# Tuning an antibody against a Corynebacterium durum DUF4913 protein

The target, from a DUF4913 domain-containing protein: MTAKSHEFKFQTVYEFVDQFILVTYATPPSRTRSVNWAPQWWSHPEAMLRLHTLWMSYETMRKDAPATFLEPFLRLSCDYHMRYLMQEGGVFAACKKQDFDSVPLRTTPIHEEHEEKEE

The starting antibody Fv: VH: QVQLVQSGSEVKKPGASVTVSCKASGYIFILHMIHWVRQAPGQGLEWIGWIYPYFGITNYGQKFEDRVSMTRETSISTAYMELRSLRSDDTAVYYCLTLFFKDDSLHAYWGQGTLVTVSS VL: DIQMTQSPSTLSASVGDRVTITCRASQTINDSLAWYQQKPGKAPNILIYKASTLQNGVPARFSGGGSGTEFTLTISGLQPDDFATYYCQQSRRSTRTFGQGTKVEIK

Co-folded model of the target and the binder:
Amino acid sequence: MTAKSHEFKFQTVYEFVDQFILVTYATPPSRTRSVNWAPQWWSHPEAMLRLHTLWMSYETMRKDAPATFLEPFLRLSCDYHMRYLMQEGGVFAACKKQDFDSVPLRTTPIHEEHEEKEE
Amino acid sequence: QVQLVQSGSEVKKPGASVTVSCKASGYIFILHMIHWVRQAPGQGLEWIGWIYPYFGITNYGQKFEDRVSMTRETSISTAYMELRSLRSDDTAVYYCLTLFFKDDSLHAYWGQGTLVTVSS
Amino acid sequence: DIQMTQSPSTLSASVGDRVTITCRASQTINDSLAWYQQKPGKAPNILIYKASTLQNGVPARFSGGGSGTEFTLTISGLQPDDFATYYCQQSRRSTRTFGQGTKVEIK
């Protein structure tokens, strides 16, 4: 038994992003050019995974220490992942005007070298 | 294509336990809650609980809290619901479902249902 | 758990009618309400989420209203395909709950 049932503040990752993340990291108009974000953030697997992880950390830490959790949550987890998502060269880097799909990392099949083509 | 495929029907005696499985495909299993819902013959929908596969965190309806356990095996994208101490009024079709945004709308994907019959 | 109460339990109507189903929550759920439609022998389909947002592909004759503790599903100009059972469901709490259902029958 690894996880306890508890009442969430946000019932989905979408609520968490809309009601906490987007509000917390709102950018002044003078800095919008230096911040990368995609309106369809949920279509990027990296973003989904990082934001989902933040949501679960938020809910767990809030349950454990509701009066004091927010400082370490922001410092240890939230700022790290949000900077990673919004930085230059990150998953959202080219998405300010038009969302672009993430490209899977390439791999060579394990047995590809044993199936050489005859030419 | 998102698909939830459930295990086959079960016939059980009162006092026994049943486990229903739900194998997911076509989406990232660990990122989306699996809900379990049942429907007794001729009756309405009854929410049992959910599991969040990434952490294994669960939440159960008050009626079921003492008798239900939800687990998952992430390596095979499968969720499980165990209902213990079965009674005849647990006879129902048991559904798994998941919900997530696609094409700017919330989609609900349901398993085909598993009939569990509890009889003497 | 938040109790959800639907009325009426059964509703008889004719094609073309305007029907309204109500759903009451035992405490405020803000707008965290969904409506599902279920036809016999099939799994339910979501129609409306967040009280009033239509799922893609749901005909415009369906509308959702209300907030807090009182919610409505309205079908304007009932069609043959709309004879089904309708359920409200709250998601304000981690424990979800359904209403008992409203069966819409042909008169």

The antibody meets a target loop bearing His6, Glu7, Phe8 and Gln11, and a helical surface including Tyr14, Pro45, Leu49, His52, Trp55 and Met56. Antibody residues are marked VH or VL and numbered sequentially along each chain; unmarked residues are the target's.

Nothing here is measured: all structures and binding effects are computed. Each design modifies the template, the best design so far.

## VL R93Y/S94K

VL Arg93 rests against Glu7, and VL Ser94 hydrogen-bonds to Glu7, Phe8 and Gln11. Are these substitutions likely to reinforce the interaction?

Result: No, they likely undermine it. No reliable pose emerges; lysine may be too long for serine's polar niche.

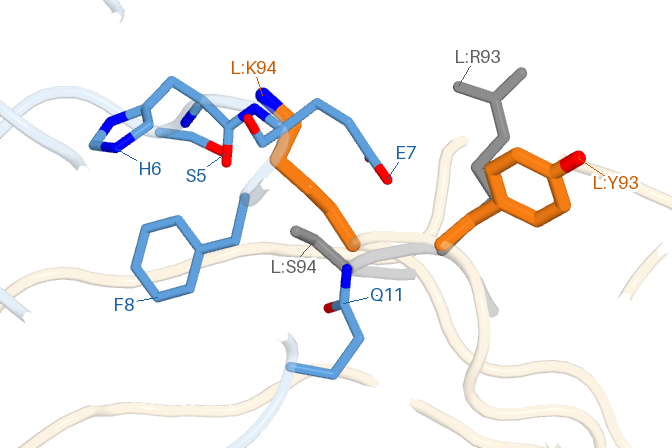
VL R93Y/S94K overlaid on the template's pose near Glu7, Phe8 and Gln11, with old side chains gray, new ones orange and target residues blue. In every panel, a dashed line is a polar contact in that particular model; the text follows the consensus of the predictions, so the two can differ.

## VH Y52N/VL S94R

VH Tyr52 hydrogen-bonds to His52 and touches Met56, while VL Ser94 holds the target loop. Is this pair likely to hurt?

Result: Yes, predicted binding falls. The pose is uncertain, and either lost helix packing or crowding at the loop could be responsible.

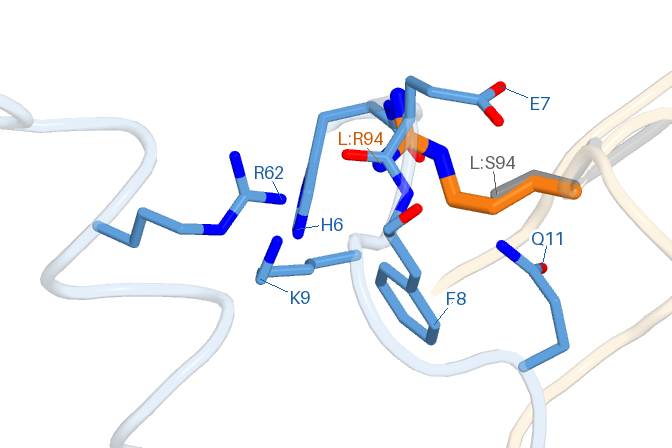
VL S94R overlaid on the template's pose near Glu7, Phe8 and Gln11.

## VH Y54W/F101L/VL T95L

VH Tyr54 lies against Leu49 and VH Phe101 against Tyr14; VL Thr95 has no lasting contact. Where does this design stand?

Result: Behind the template in predicted binding. Without a dependable pose, no substitution can be singled out.

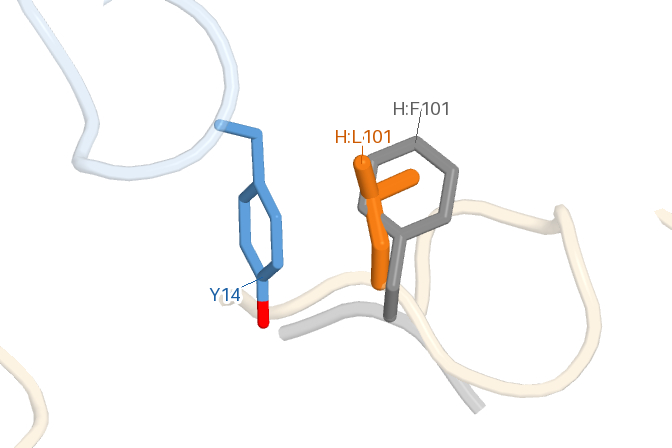
VH F101L overlaid on the template's pose beside Tyr14.

## VH D104W/VL S94N

VH Asp104 grazes Gln40 and Trp42, and VL Ser94 bonds to the loop. Is this a stronger binder?

Result: Yes, it is predicted stronger and becomes the template. VH Trp104 covers Pro39, Gln40 and Trp42. VL Asn94 keeps serine's partners and adds hydrogen bonds to Ser5 and the His6 backbone, while VH Thr58 pairs backbones with Ala3 and Ser5. The compact amide, both donor and acceptor, may help organize the loop, though this design cannot divide the credit.

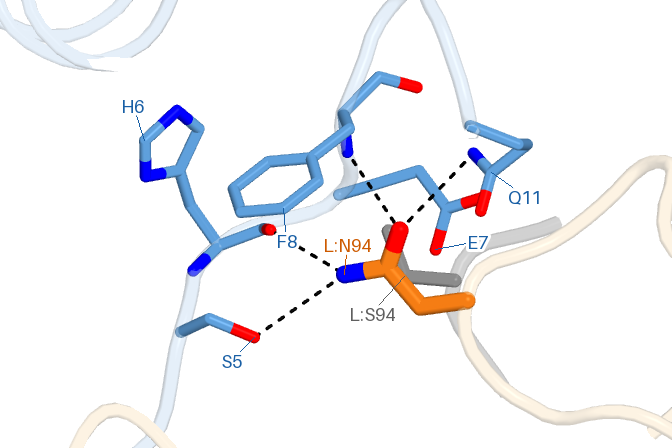
VL S94N beside Ser5, His6, Glu7, Phe8 and Gln11.

## VH F100E/VL R92F/R93Y

VH Phe100 brushes Tyr14, VL Arg92 skims Glu7 and Gln11, and VL Arg93 leans on Glu7. What would you anticipate?

Result: A large predicted decline, with no trustworthy pose. Removing two positive charges and adding a negative one plausibly suits this acidic region poorly.

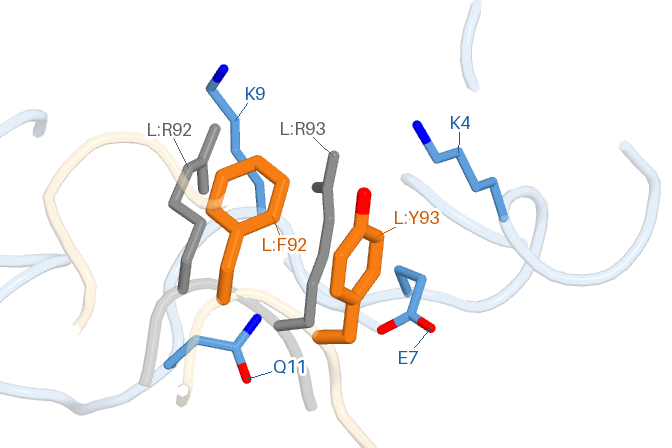
VL R92F/R93Y near Glu7 and Gln11.

## VL R92Y/R93L

Here only the two arginines beside Glu7 change. Is the interaction likely to be reinforced?

Result: No, it is likely undermined severely. The pose is again unresolved. At least one arginine seems important, perhaps for complementing Glu7.

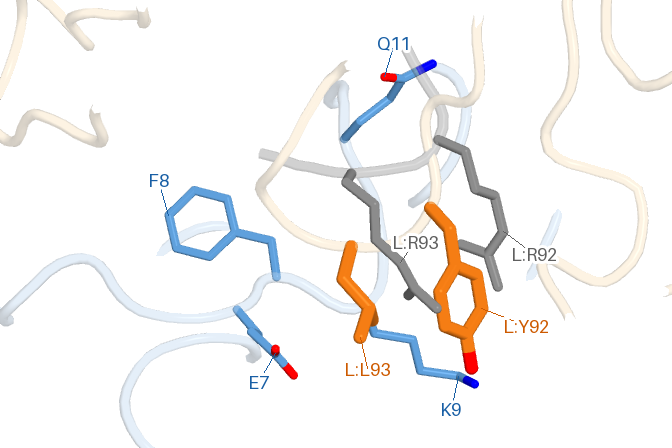
VL R92Y/R93L near Glu7 and Gln11.

## VH I28F/Y54K

VH Ile28 sits against Pro45, and VH Tyr54 now only skims Thr53. Are these substitutions likely to hurt?

Result: Yes, probably a great deal. No convincing pose shows whether the larger ring or the new charge is at fault.

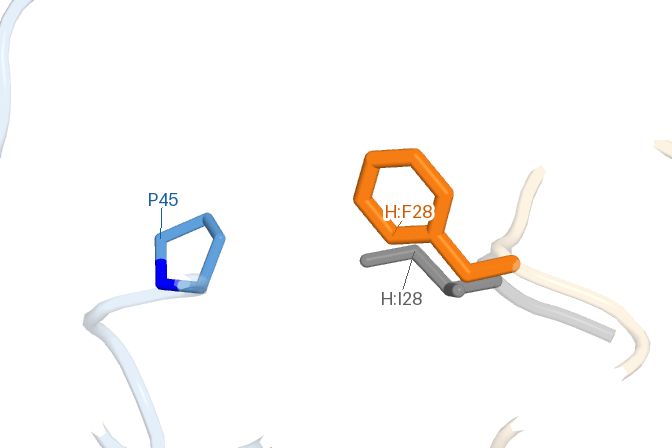
VH I28F overlaid on the template's pose beside Pro45.

## VH F100L/F101R

VH Phe100 brushes Tyr14. VH Phe101 packs against Tyr14 and Trp42, its backbone hydrogen-bonding to Tyr14. Where does this design stand?

Result: Ahead in predicted binding, so it becomes the template. VH Arg101 preserves those contacts and adds a salt bridge to Asp18; VH Leu100 stays peripheral, and VH Leu106 now meets Tyr14. Arginine probably fits because it can lie along aromatic rings while reaching an acid, but it is not tested alone.

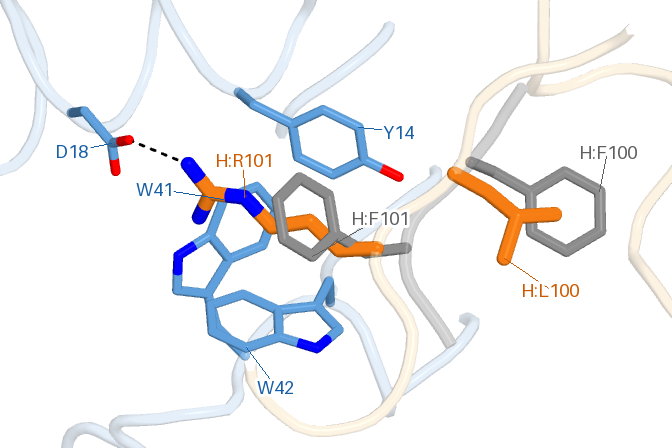
VH F100L/F101R among Tyr14, Asp18 and Trp42.

## VH Y52I/Y54S/F55Y

VH Tyr52 bonds to His52 and touches Met56, VH Tyr54 grazes Leu49, and VH Phe55 rests on Met56. Is this a stronger binder?

Result: Yes, it is modelled as stronger and is the new template. VH Ile52 nestles against Phe8, Trp55 and Met56, VH Ser54 takes over the His52 hydrogen bond, and VH Tyr55 stays on Met56. Sharing hydrophobic and polar jobs between neighbors may improve the fit.

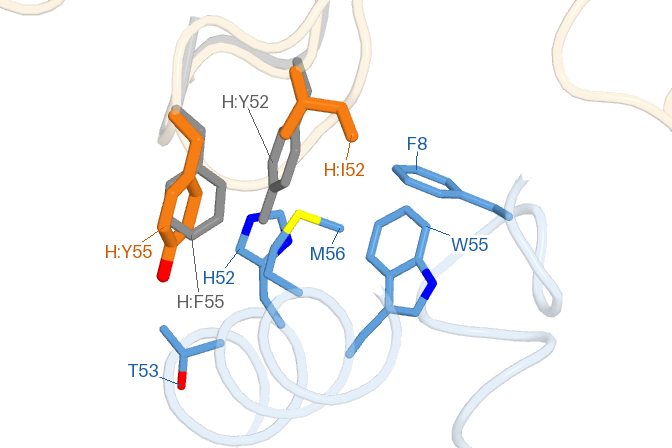
VH Y52I/F55Y beside Phe8, His52, Trp55 and Met56.

## VH M33Q/VL S32K

VH Met33 lightly touches Gln11 and Trp55, and VL Ser32 skims Glu15. What would you anticipate?

Result: Essentially no predicted change, so the template stays. VH Gln33 bonds to the Gln11 backbone, and VL Lys32 forms a salt bridge with Glu15. The cost of shedding water may offset these polar contacts.

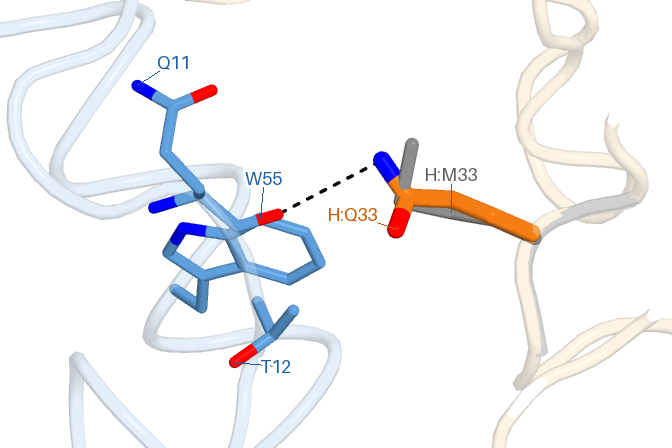
VH M33Q near Gln11 and Trp55.

## VH M33Q/W104D/VL S32K

The same pair returns, along with replacement of VH Trp104, which covers Pro39, Gln40 and Trp42. Is the interaction likely to be reinforced?

Result: No, it is likely left as is. The pair's polar contacts recur, and VH Asp104 hydrogen-bonds to Gln40. Comparison with the previous design suggests the tryptophan is dispensable here.

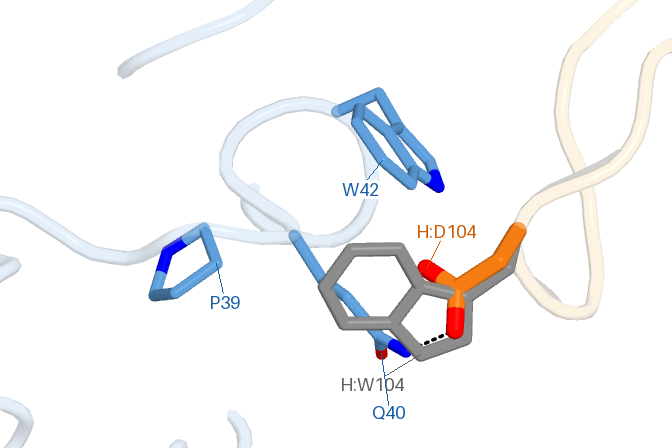
VH W104D beside Pro39, Gln40 and Trp42.

## VH W104D/H107Y/VL N30I

VH Trp104 lies on the Pro39–Trp42 patch; VH His107 and VL Asn30 make no persistent contact. Is this combination likely to hurt?

Result: No, the interaction probably stays the same. VH Asp104 only grazes the target, the other two remain uninvolved, and VH Arg101 loses its Asp18 bridge. Neither that bridge nor the tryptophan appears essential.

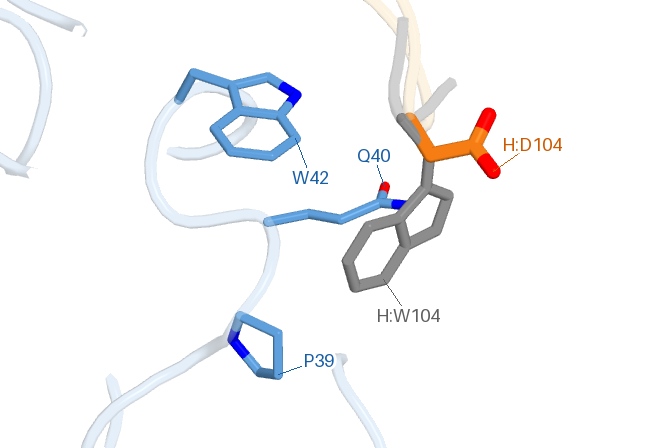
VH W104D near Pro39, Gln40 and Trp42.

## VH H107Y/VL S32K

VH His107 is out of steady contact, and VL Ser32 skims Glu15. Where does this design stand?

Result: Level with the template in predicted binding. VH Tyr107 stays uninvolved, and VL Lys32 again pairs with Glu15, apparently to little benefit.

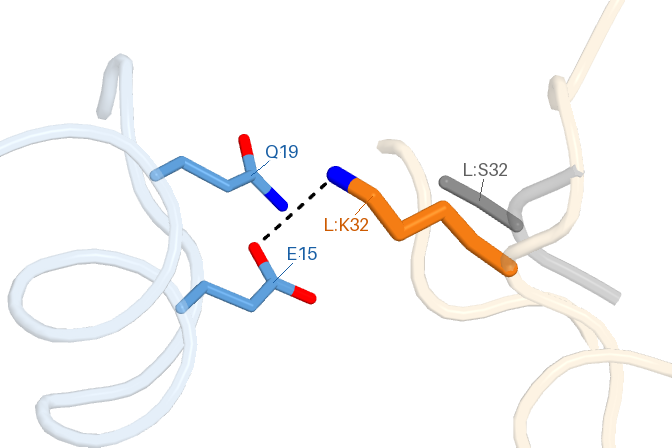
VL S32K near Glu15 and Gln19.

## VH L99I/VL R96T

VH Leu99 brushes Tyr14, while VL Arg96 hydrogen-bonds to Gln11's side chain and backbone. Is this a stronger binder?

Result: No, it is predicted weaker. VH Ile99 still brushes Tyr14, but VL Thr96 loses contact, and VL Asn94 gives up bonds to Glu7 and Gln11. Threonine is probably too short to sustain this network.

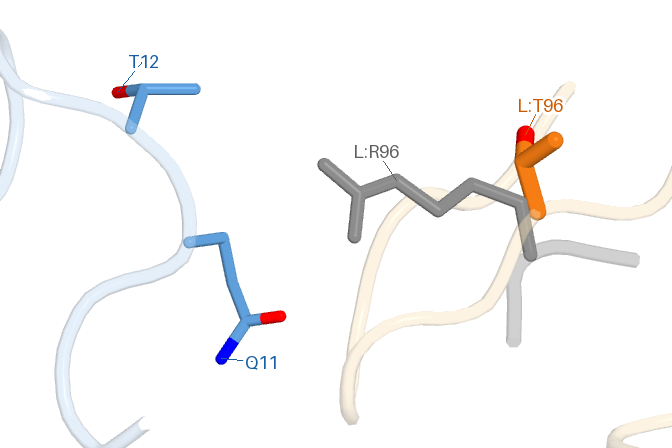
VL R96T near Gln11 and Thr12.

## VH M33Q/L99E/W104D

VH Met33 skims Gln11 and Trp55, VH Leu99 brushes Tyr14, and VH Trp104 covers the Pro39–Trp42 patch. What would you anticipate?

Result: A steep predicted decline. VH Gln33 and VH Asp104 bond to Gln11 and Gln40, but VH Glu99 makes no stable contact, and VL Arg96 lets go of Gln11. Since M33Q and W104D were tolerated together alongside VL S32K, glutamate is the main suspect, perhaps by diverting VL Arg96.

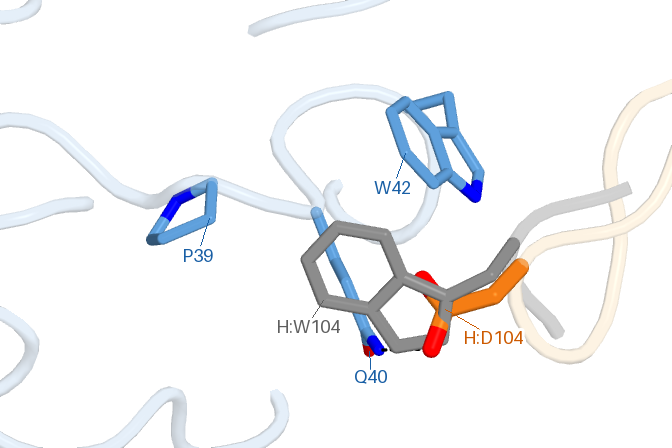
VH W104D next to Pro39, Gln40 and Trp42.

## VH I52Y/K102E/VL N94S

VH Ile52 contacts Phe8, Trp55 and Met56, VH Lys102 grazes Trp42, and VL Asn94 grips the loop. Is the interaction likely to be reinforced?

Result: No, it is likely undermined badly. VH Tyr52 trades Phe8 for His52, VL Ser94 keeps most loop bonds but loses Ser5, and VH Glu102 still grazes Trp42. Packing on Pro45, Leu49 and Glu7 disappears elsewhere. Undoing substitutions from two earlier gains and reversing a charge could each contribute.

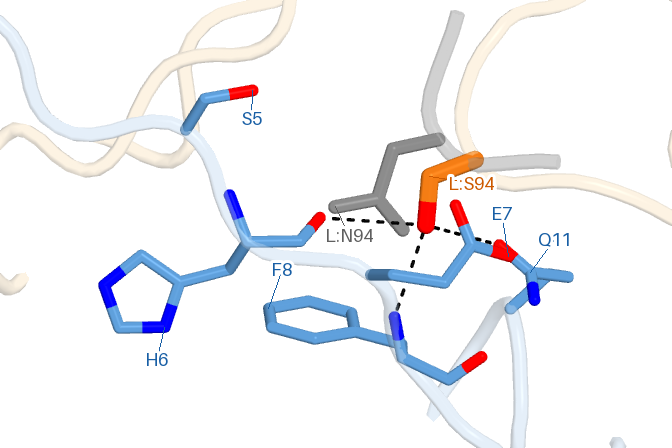
VL N94S beside Ser5, His6, Glu7, Phe8 and Gln11.

## VH I57V/T58R/VL N94F

VH Ile57 touches Ser5, VH Thr58 pairs backbones with Ala3 and Ser5, and VL Asn94 bonds along the loop. Are these substitutions likely to hurt?

Result: Yes, predicted binding drops. VH Val57 only skims Phe8, and VH Arg58 disengages. VL Phe94 packs along the loop but retains only its backbone bond to Glu7. Packing seems a poor replacement for the lost hydrogen bonds.

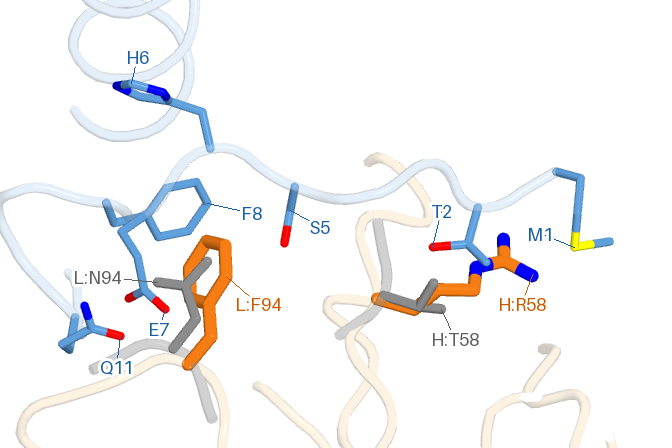
VH T58R/VL N94F near Thr2, Ser5, Glu7 and Gln11.

## What the target wants

The best design carries VH Y52I/Y54S/F55Y/F100L/F101R/D104W and VL S94N. It is predicted to bind far better than the start, with a confidently modelled interface.

Its sequence: VH: QVQLVQSGSEVKKPGASVTVSCKASGYIFILHMIHWVRQAPGQGLEWIGWIIPSYGITNYGQKFEDRVSMTRETSISTAYMELRSLRSDDTAVYYCLTLLRKDWSLHAYWGQGTLVTVSS VL: DIQMTQSPSTLSASVGDRVTITCRASQTINDSLAWYQQKPGKAPNILIYKASTLQNGVPARFSGGGSGTEFTLTISGLQPDDFATYYCQQSRRNTRTFGQGTKVEIK

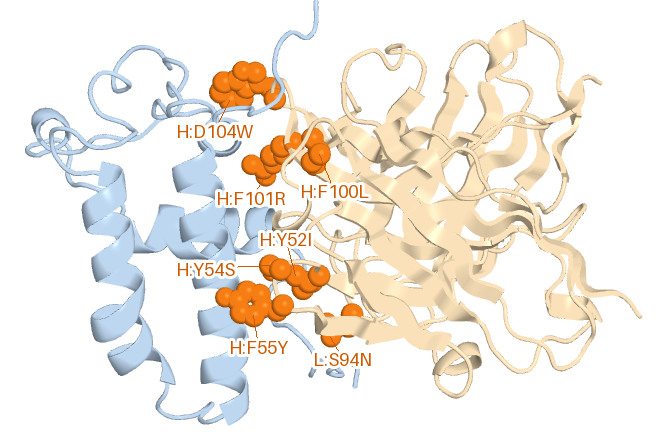
The final complex, with the target pale blue, the antibody pale orange and side chains that differ from the start as orange spheres.

The predictions favor a hydrogen-bond network along the target's N-terminal loop: compact, polar asparagine at VL 94, long-reaching arginine at VL 96 for Gln11, and backbone pairing from VH Thr58. Beside Glu7, they favor keeping the arginines at VL 92 and 93.

On the helices, they favor hydrophobic side chains at VH 28, 31, 52 and 55, with a small hydroxyl at VH 54 for His52. Arginine at VH 101 suits Tyr14, Trp42 and Asp18, while VH 104 accepts tryptophan or aspartate.

Designs with bulky residues at VL 94, or glutamate at VH 99, 100 or 102, all fare worse in the predictions, though each carries other substitutions too. Extra polar contacts from VH 33 or VL 32 bring no predicted gain.